The target is an ABM domain-containing protein from Thalassotalea, possibly a single domain of it: MIHRVNQFYAADNQAQSLKEFFQELVDYINNSEGCMGCQLLQDEQDDSHFVILEQWQTKEAHQASLNQYPADKMQAAMPLFGKPPEGDYYTLIKE

The starting binder is an antibody Fv: VH: QVQLQQSGAELVKPGASVKLSCKASGYTFTTGFMNWVRQRPEQGLEWIGWILPANGNTQYNEKFKGKATLTTDTSSSTAYMQLSRLTSEDSAVYFCARLGMNPQLDYWGQGTLVTVSA VL: DIVMTQSPATLSVTPGDRVSLSCRASQSVSSRLHWYQQKSHESPRLLIKYASESESGIPSRFSGSGSGSDFTLSINSVEPEDVGVYYCQNGYSDSATFGAGTKLELK

This is the structural model for those sequences.
């Protein structure tokens, strides 16, 4: 099992629209093969800042899900981003 | 296949401005961040900044604020960088490079040589 | 700003040698560290992403390792075509700085 932590920032005045997009994205991720869980978080001090926590059986399962995401949906969402997304893999040390 | 075709070499005088272009093909132009990178003679790579064509958002390396201005024309799938108040220190090769959904520079243009000479 | 320090500045090798190129970040970049190759008169090419993931089409002799602030690019059997400059890059979008590069040359 591997954890994925992604950080995102909305463009000016796009925080609500990006939040709605991410709510749909979480459903996609939860239905992806090898997904073990997914949580969408919004920064308490910055409405434009989001974190998506994901749990995957393998890195390959995460990469396959990312590569299979519909290109037209990603294109429609691109205007909502304020800057490039950032993400890293983590191993669980303690619960 | 992704291609980034850059405009030709520029020979300019000190104090002038130049506008470089980077035409993208082989992908949907609005789905990536276009980055610009400077390489001065016998020196390494310097990140200048990026632009998101989908909404026009930019971020600049502080060193290049006031020097570089990034724009795009989405109808022609072309990114632009204007360099202003040129000096001999601006003589370099300038690259455009794409940052896709995976945040690394996976495709690079061939580079544009700018020579600033009195 | 995160400073990327590469060593050695130049590495002279014989074909078949196993080599390691070092990249150190002034603060942790986690696994967000990318390696690029630039051959003479060419644009840079992405080799390794996220410290250890090979880009598609990159020869298997190239591998990356490390995390946090210490990273290594390894070439397990250098070929003459590997001559060029190798750059590491901090993968954070706000501070996407490059190291100064390691020049790989033949003896």

The site includes helical surface (Leu66, Gln75, Met78, Pro79), a loop from Phe81 to Pro85, and a strand bearing the acidic Glu86 and Asp88. The heavy chain (HC) covers the helical part and the loop, while the light chain (LC) meets the loop and strand. Binder residues carry HC or LC and are numbered sequentially along each chain; unlabelled residues are the target's.

All structures and binding outcomes here are computed, not measured. At each step, a script edits the working design, meaning the best one so far.

Step 1. Applied to the starting design, HC A54F and LC S31K are predicted to strongly disfavor binding. HC Ala54 sits against Met78 and Pro79, while LC Ser31 has no lasting contact. The edited binder cannot be placed reliably, so crowding by the phenyl ring is only a guess.

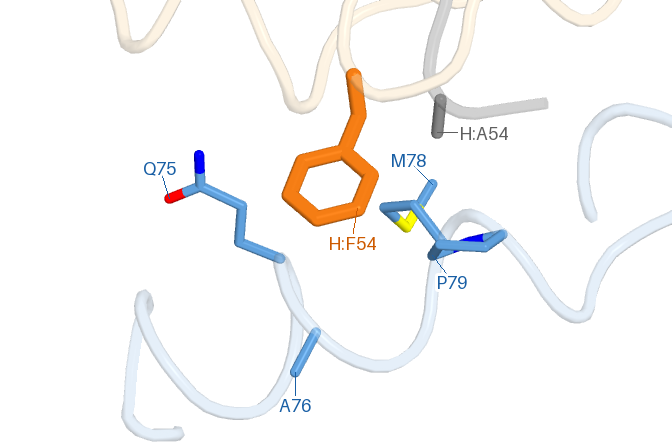
HC A54F, with the old side chain gray, the new one orange, and target residues Gln75, Ala76, Met78 and Pro79 blue. Only one of the repeated predictions is pictured each time, with dashes for its possible hydrogen bonds; the text follows the consensus of the predictions, so the two can differ.

Step 2. There is reason to expect that HC G32A, HC N55D and LC S30I make binding much weaker. HC Asn55 hydrogen-bonds to the backbone of Pro79 and Phe81. Aspartate lacks the amide donor and loses those bonds, a plausible cause since the other edited residues only graze the target.

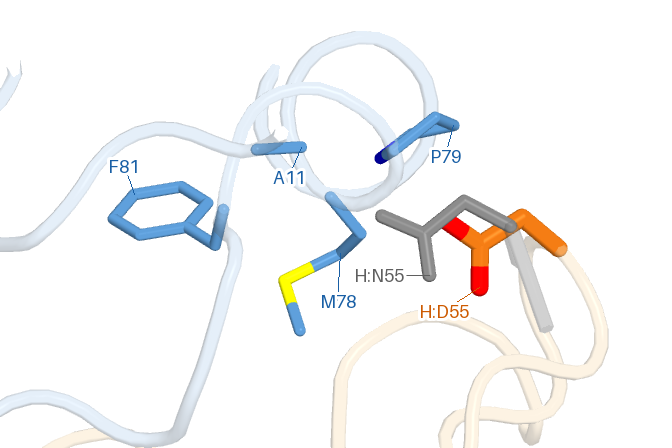
HC N55D beside Met78, Pro79 and Phe81.

Step 3. As for HC F33Y and LC S93F, the binder ends up with far worse predicted binding. Both positions keep their packing around Pro84, and the tyrosine adds a hydrogen bond to the Lys83 backbone. HC Leu52 slips off Phe81, but the contacts hardly explain so large a drop.

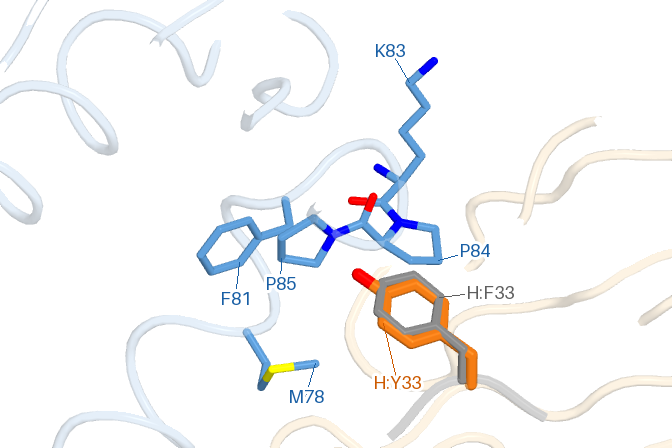
HC F33Y beside Phe81, Lys83 and Pro84.

Step 4. HC T30A with HC N55T greatly weakens modelled binding. The alanine settles against Gln75, but the threonine, though still touching Pro79, loses the asparagine's backbone bonds. HC Asn57 also releases Gly82 and HC Leu52 leaves Phe81, suggesting a looser hold on the whole loop.

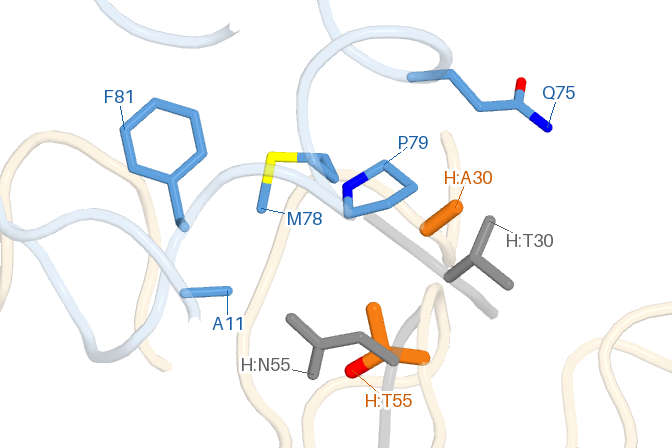
HC N55T and HC T30A with Gln75, Pro79 and Phe81.

Step 5. For HC N55D, LC Y92W and LC S93M, the computed call is far worse. The edits remove the same amide and enlarge the side chains facing Glu86 and Pro84. No trustworthy structure emerges to separate their effects.

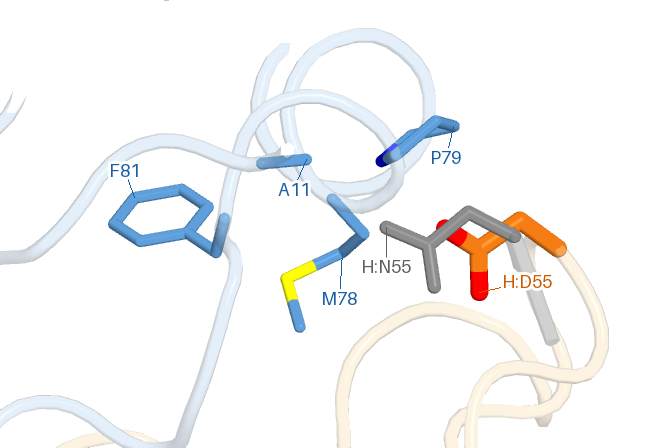
HC N55D with Ala11, Pro79 and Phe81.

Step 6. Applied to the working design, HC T30H, HC T31H and LC D94E heavily disfavor predicted binding. HC His30 stays peripheral, while HC His31 gives up Met78, reaches Ala71 and Met74, and bonds to the Gln75 backbone. The glutamate loses LC Asp94's salt bridge to Lys83, and HC Thr28 and LC Ser93 lose their packing. Together the losses may outweigh the gains.

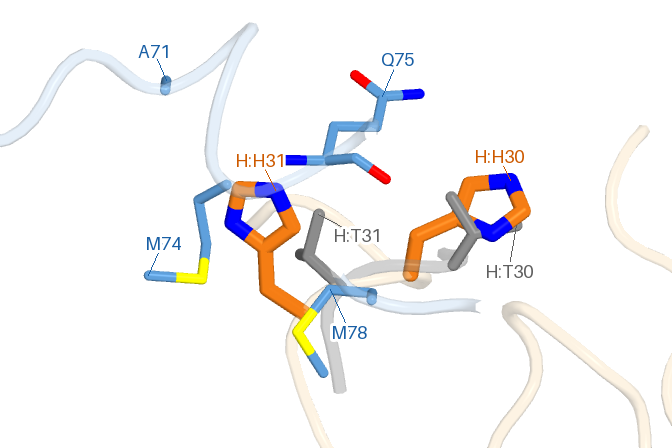
HC T31H and HC T30H beside Ala71, Met74, Gln75 and Met78.

Step 7. We can expect HC N55E and LC D94Q to make binding much weaker. There is no dependable model of this complex. Chemically, though, glutamate cannot replace asparagine as a hydrogen-bond donor, and neutral glutamine cannot form a salt bridge with Lys83.

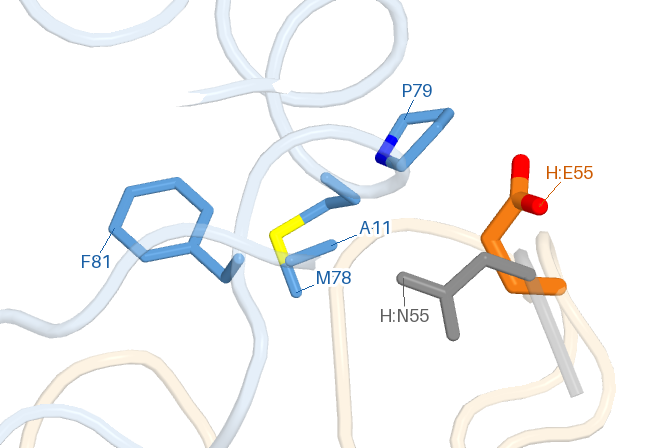
HC N55E near Met78, Pro79 and Phe81.

Step 8. With HC G32H and HC N57I, the binder is predicted to bind better. The isoleucine trades a hydrogen bond to the Gly82 backbone for nonpolar contact with Ala11, and HC Asn102 gains a bond to the Gly87 backbone. The histidine makes no stable target contact, so any contribution is probably indirect. Both edits enter the working design.

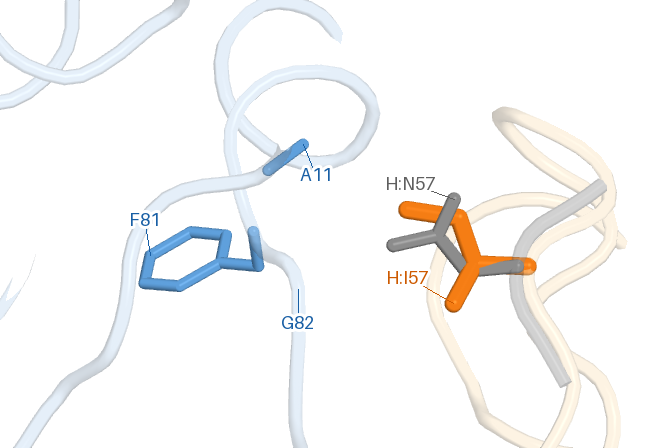
HC N57I beside Ala11, Phe81 and Gly82.

Step 9. HC F33I with LC Y92H sharply weakens computed binding. The phenyl ring lay across Lys83 and Pro84, whereas isoleucine reaches only Pro84. LC position 92 skims the strand either way. A broad, flat face may suit this loop better than a branched side chain.

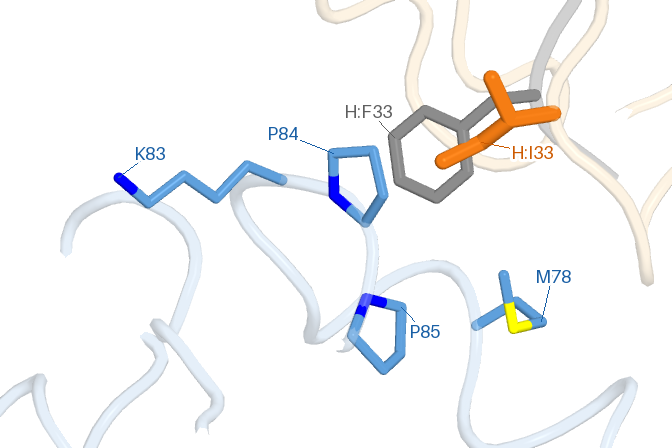
HC F33I with Met78, Lys83, Pro84 and Pro85.

Step 10. For HC L52P, HC L99I and LC S93Y, the prediction is far worse. The leucines touched Phe81 and Pro84, and in the working design the serine hydrogen-bonds to Glu86. Proline could distort its loop and tyrosine could crowd the interface, but the binder's placement is too uncertain to tell.

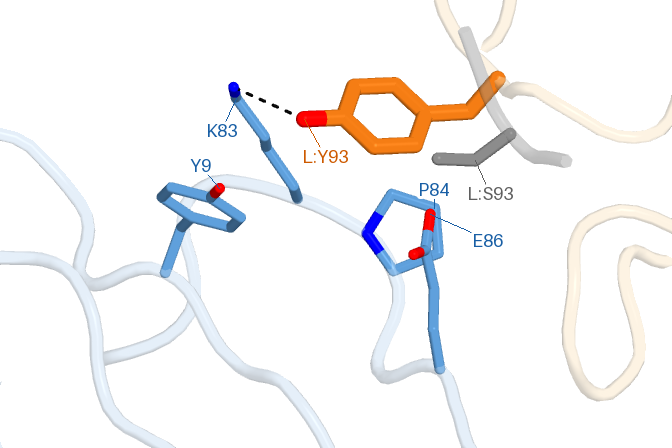
LC S93Y near Lys83, Pro84 and Glu86.

Step 11. Applied together, HC A54G, LC Y92N and LC S93N strongly disfavor modelled binding. Glycine removes the methyl group resting on Met78 and Pro79, and LC Asn92 finds no steady partner. LC Asn93 bonds to the backbone of Pro84 and Pro85 in place of Glu86. Those bonds apparently cannot offset the losses, which extend to Ala11, Phe81 and Gly87.

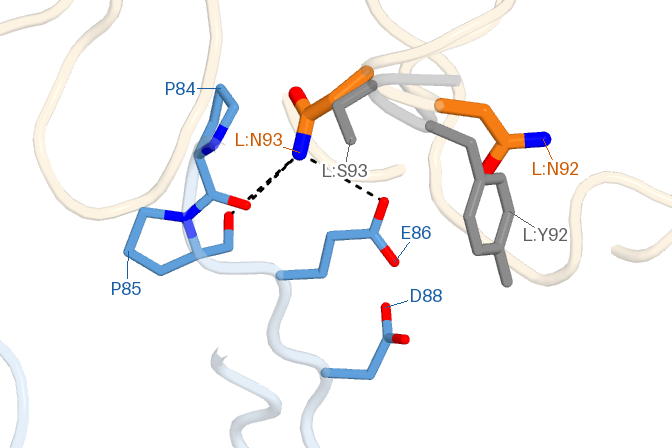
LC S93N and LC Y92N with Pro84, Pro85, Glu86 and Asp88.

Step 12. There is reason to expect much weaker binding from HC F33Y, HC N55D and LC R32K. The replaced residues covered Lys83 and Pro84, bonded to the Pro79 and Phe81 backbone, and paired with Glu86 and Asp88, respectively. Without a reliable structure, the missing HC Asn55 amide is a recurring suspect but no more.

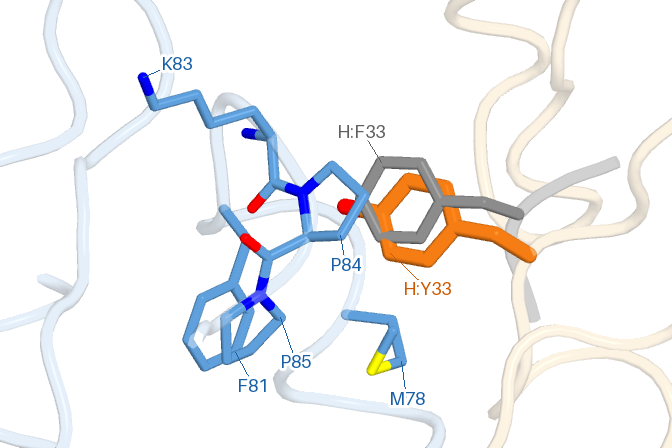
HC F33Y near Met78, Lys83 and Pro84.

Step 13. As for HC L52N and HC M101H, predicted binding ends up better. Where leucine simply leaned on Phe81, asparagine hydrogen-bonds to the backbone of Met78 and Phe81, suggesting that this stretch rewards a small amide. The histidine contacts Met74 where methionine met Leu66. HC Asn102 switches from Gly87 to Arg4, and the design improves despite losing LC Asp94's salt bridge. Both edits carry forward, with their separate contributions unknown.

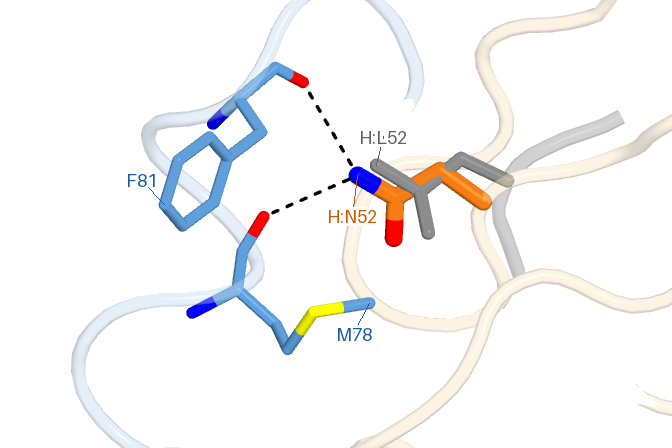
HC L52N beside Met78 and Phe81.

Step 14. HC T28D with HC L99V greatly weakens predicted binding. Aspartate adds a hydrogen bond to Gln75, but the shorter valine no longer reaches Pro84. Packing against Met74 and Leu66 also disappears, so the leucine may help seat the surrounding HC loop.

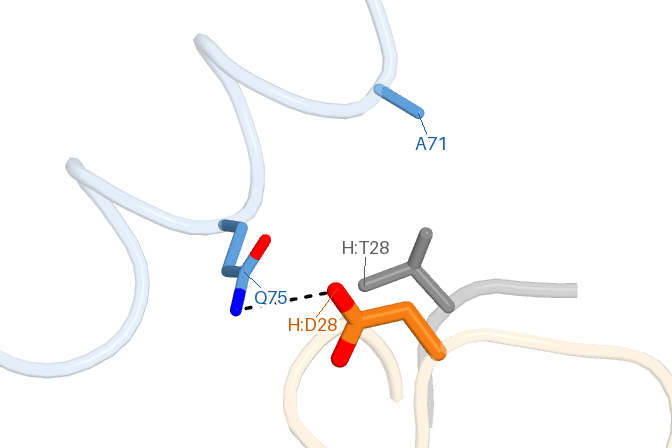
HC T28D beside Ala71 and Gln75.

Step 15. For HC F33V, HC L99Y and HC P103M, the computed call is far worse. All the new side chains touch Pro84, and methionine also reaches Glu86. But valine gives up the ring's contacts with Met78, Lys83 and Pro85, and HC Asn52 loses its bond to Phe81. Nearby bulk seems a poor substitute for that ring.

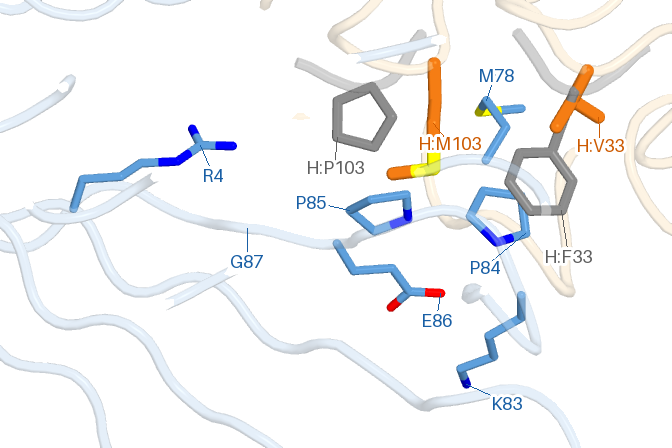
HC F33V and HC P103M with Met78, Lys83, Pro84 and Glu86.

Step 16. Applied to the working design, HC T31R and LC S52Y are predicted to disfavor binding. Arginine keeps Gln75 but exchanges Met74 for Ala71, while tyrosine loses the serine's faint contact with Lys59. HC His101 and HC Asn102 also lose their packing, which suggests a poorer fit against the helical surface.

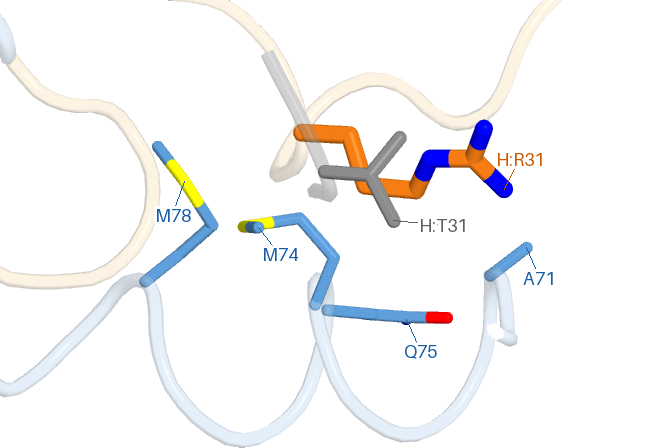
HC T31R near Ala71, Met74 and Gln75.

Step 17. We can expect LC S30N, LC R32K and LC E53I to make binding stronger. The asparagine only brushes the strand. Lysine keeps the salt bridge to Glu86 and gives up the one to Asp88, lying along Gly87 and Asp88 while the LC Ser31 backbone gains a bond to Asp88. Isoleucine abandons polar bonds to Lys59 and Gln63 and nestles against Lys59 and Tyr89, whose carbon chain and ring plausibly suit a nonpolar neighbor. All three edits are kept.

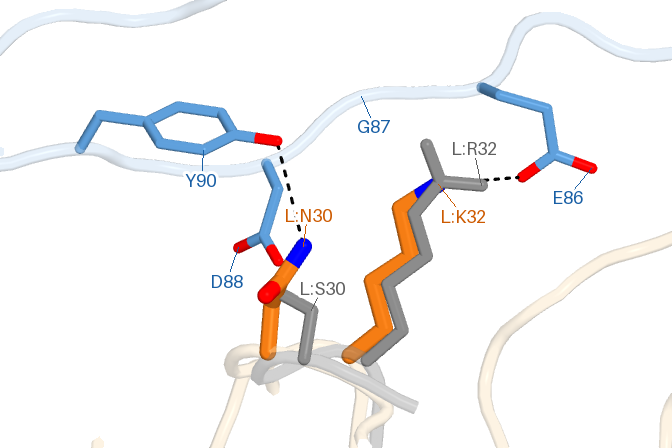
LC R32K and LC S30N with Glu86, Gly87, Asp88 and Tyr90.

The best design overall combines HC G32H, L52N, N57I and M101H with LC S30N, R32K and E53I, and is predicted to bind far better than the start: VH: QVQLQQSGAELVKPGASVKLSCKASGYTFTTHFMNWVRQRPEQGLEWIGWINPANGITQYNEKFKGKATLTTDTSSSTAYMQLSRLTSEDSAVYFCARLGHNPQLDYWGQGTLVTVSA VL: DIVMTQSPATLSVTPGDRVSLSCRASQSVNSKLHWYQQKSHESPRLLIKYASISESGIPSRFSGSGSGSDFTLSINSVEPEDVGVYYCQNGYSDSATFGAGTKLELK

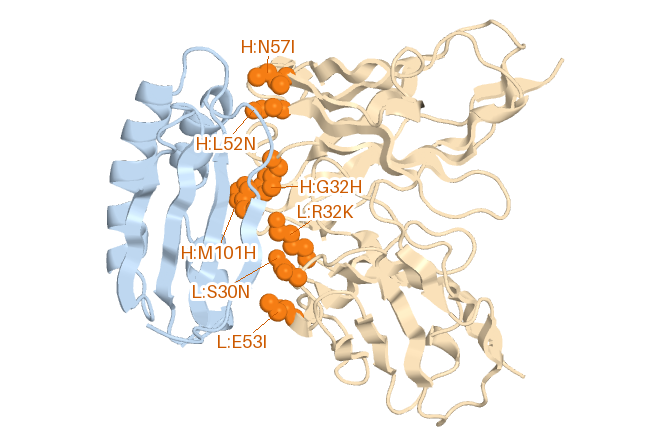
The final complex, with the target pale blue, the binder pale orange and the changed side chains as orange spheres.

So what does this target want? The predictions favor small amides facing the backbone from Met78 to Phe81, supplied by HC Asn52 and HC Asn55, with compact HC Ala54 alongside. Around Lys83 and Pro84, they favor the aromatic faces of HC Phe33 and HC Trp50 and the reach of HC Leu99. Along the acidic strand, they favor a positive charge at LC position 32 and hydrogen bonds from LC Ser31, LC Tyr50 and LC Ser93.

At the edges, the favored design has nonpolar HC Ile57 against Ala11 and LC Ile53 against Tyr89. HC Thr28, HC Thr31 and HC His101 cover Met74 and Gln75, and HC Asn102 bonds to Arg4.

Because edits always came in groups, these preferences are inferences. Still, every design that replaced HC Phe33, HC Ala54, HC Asn55, HC Leu99, LC Tyr92, LC Ser93 or LC Asp94 had far worse predicted binding. The predictions argue against disturbing those positions, and against counting on an extra hydrogen bond to make up for lost packing.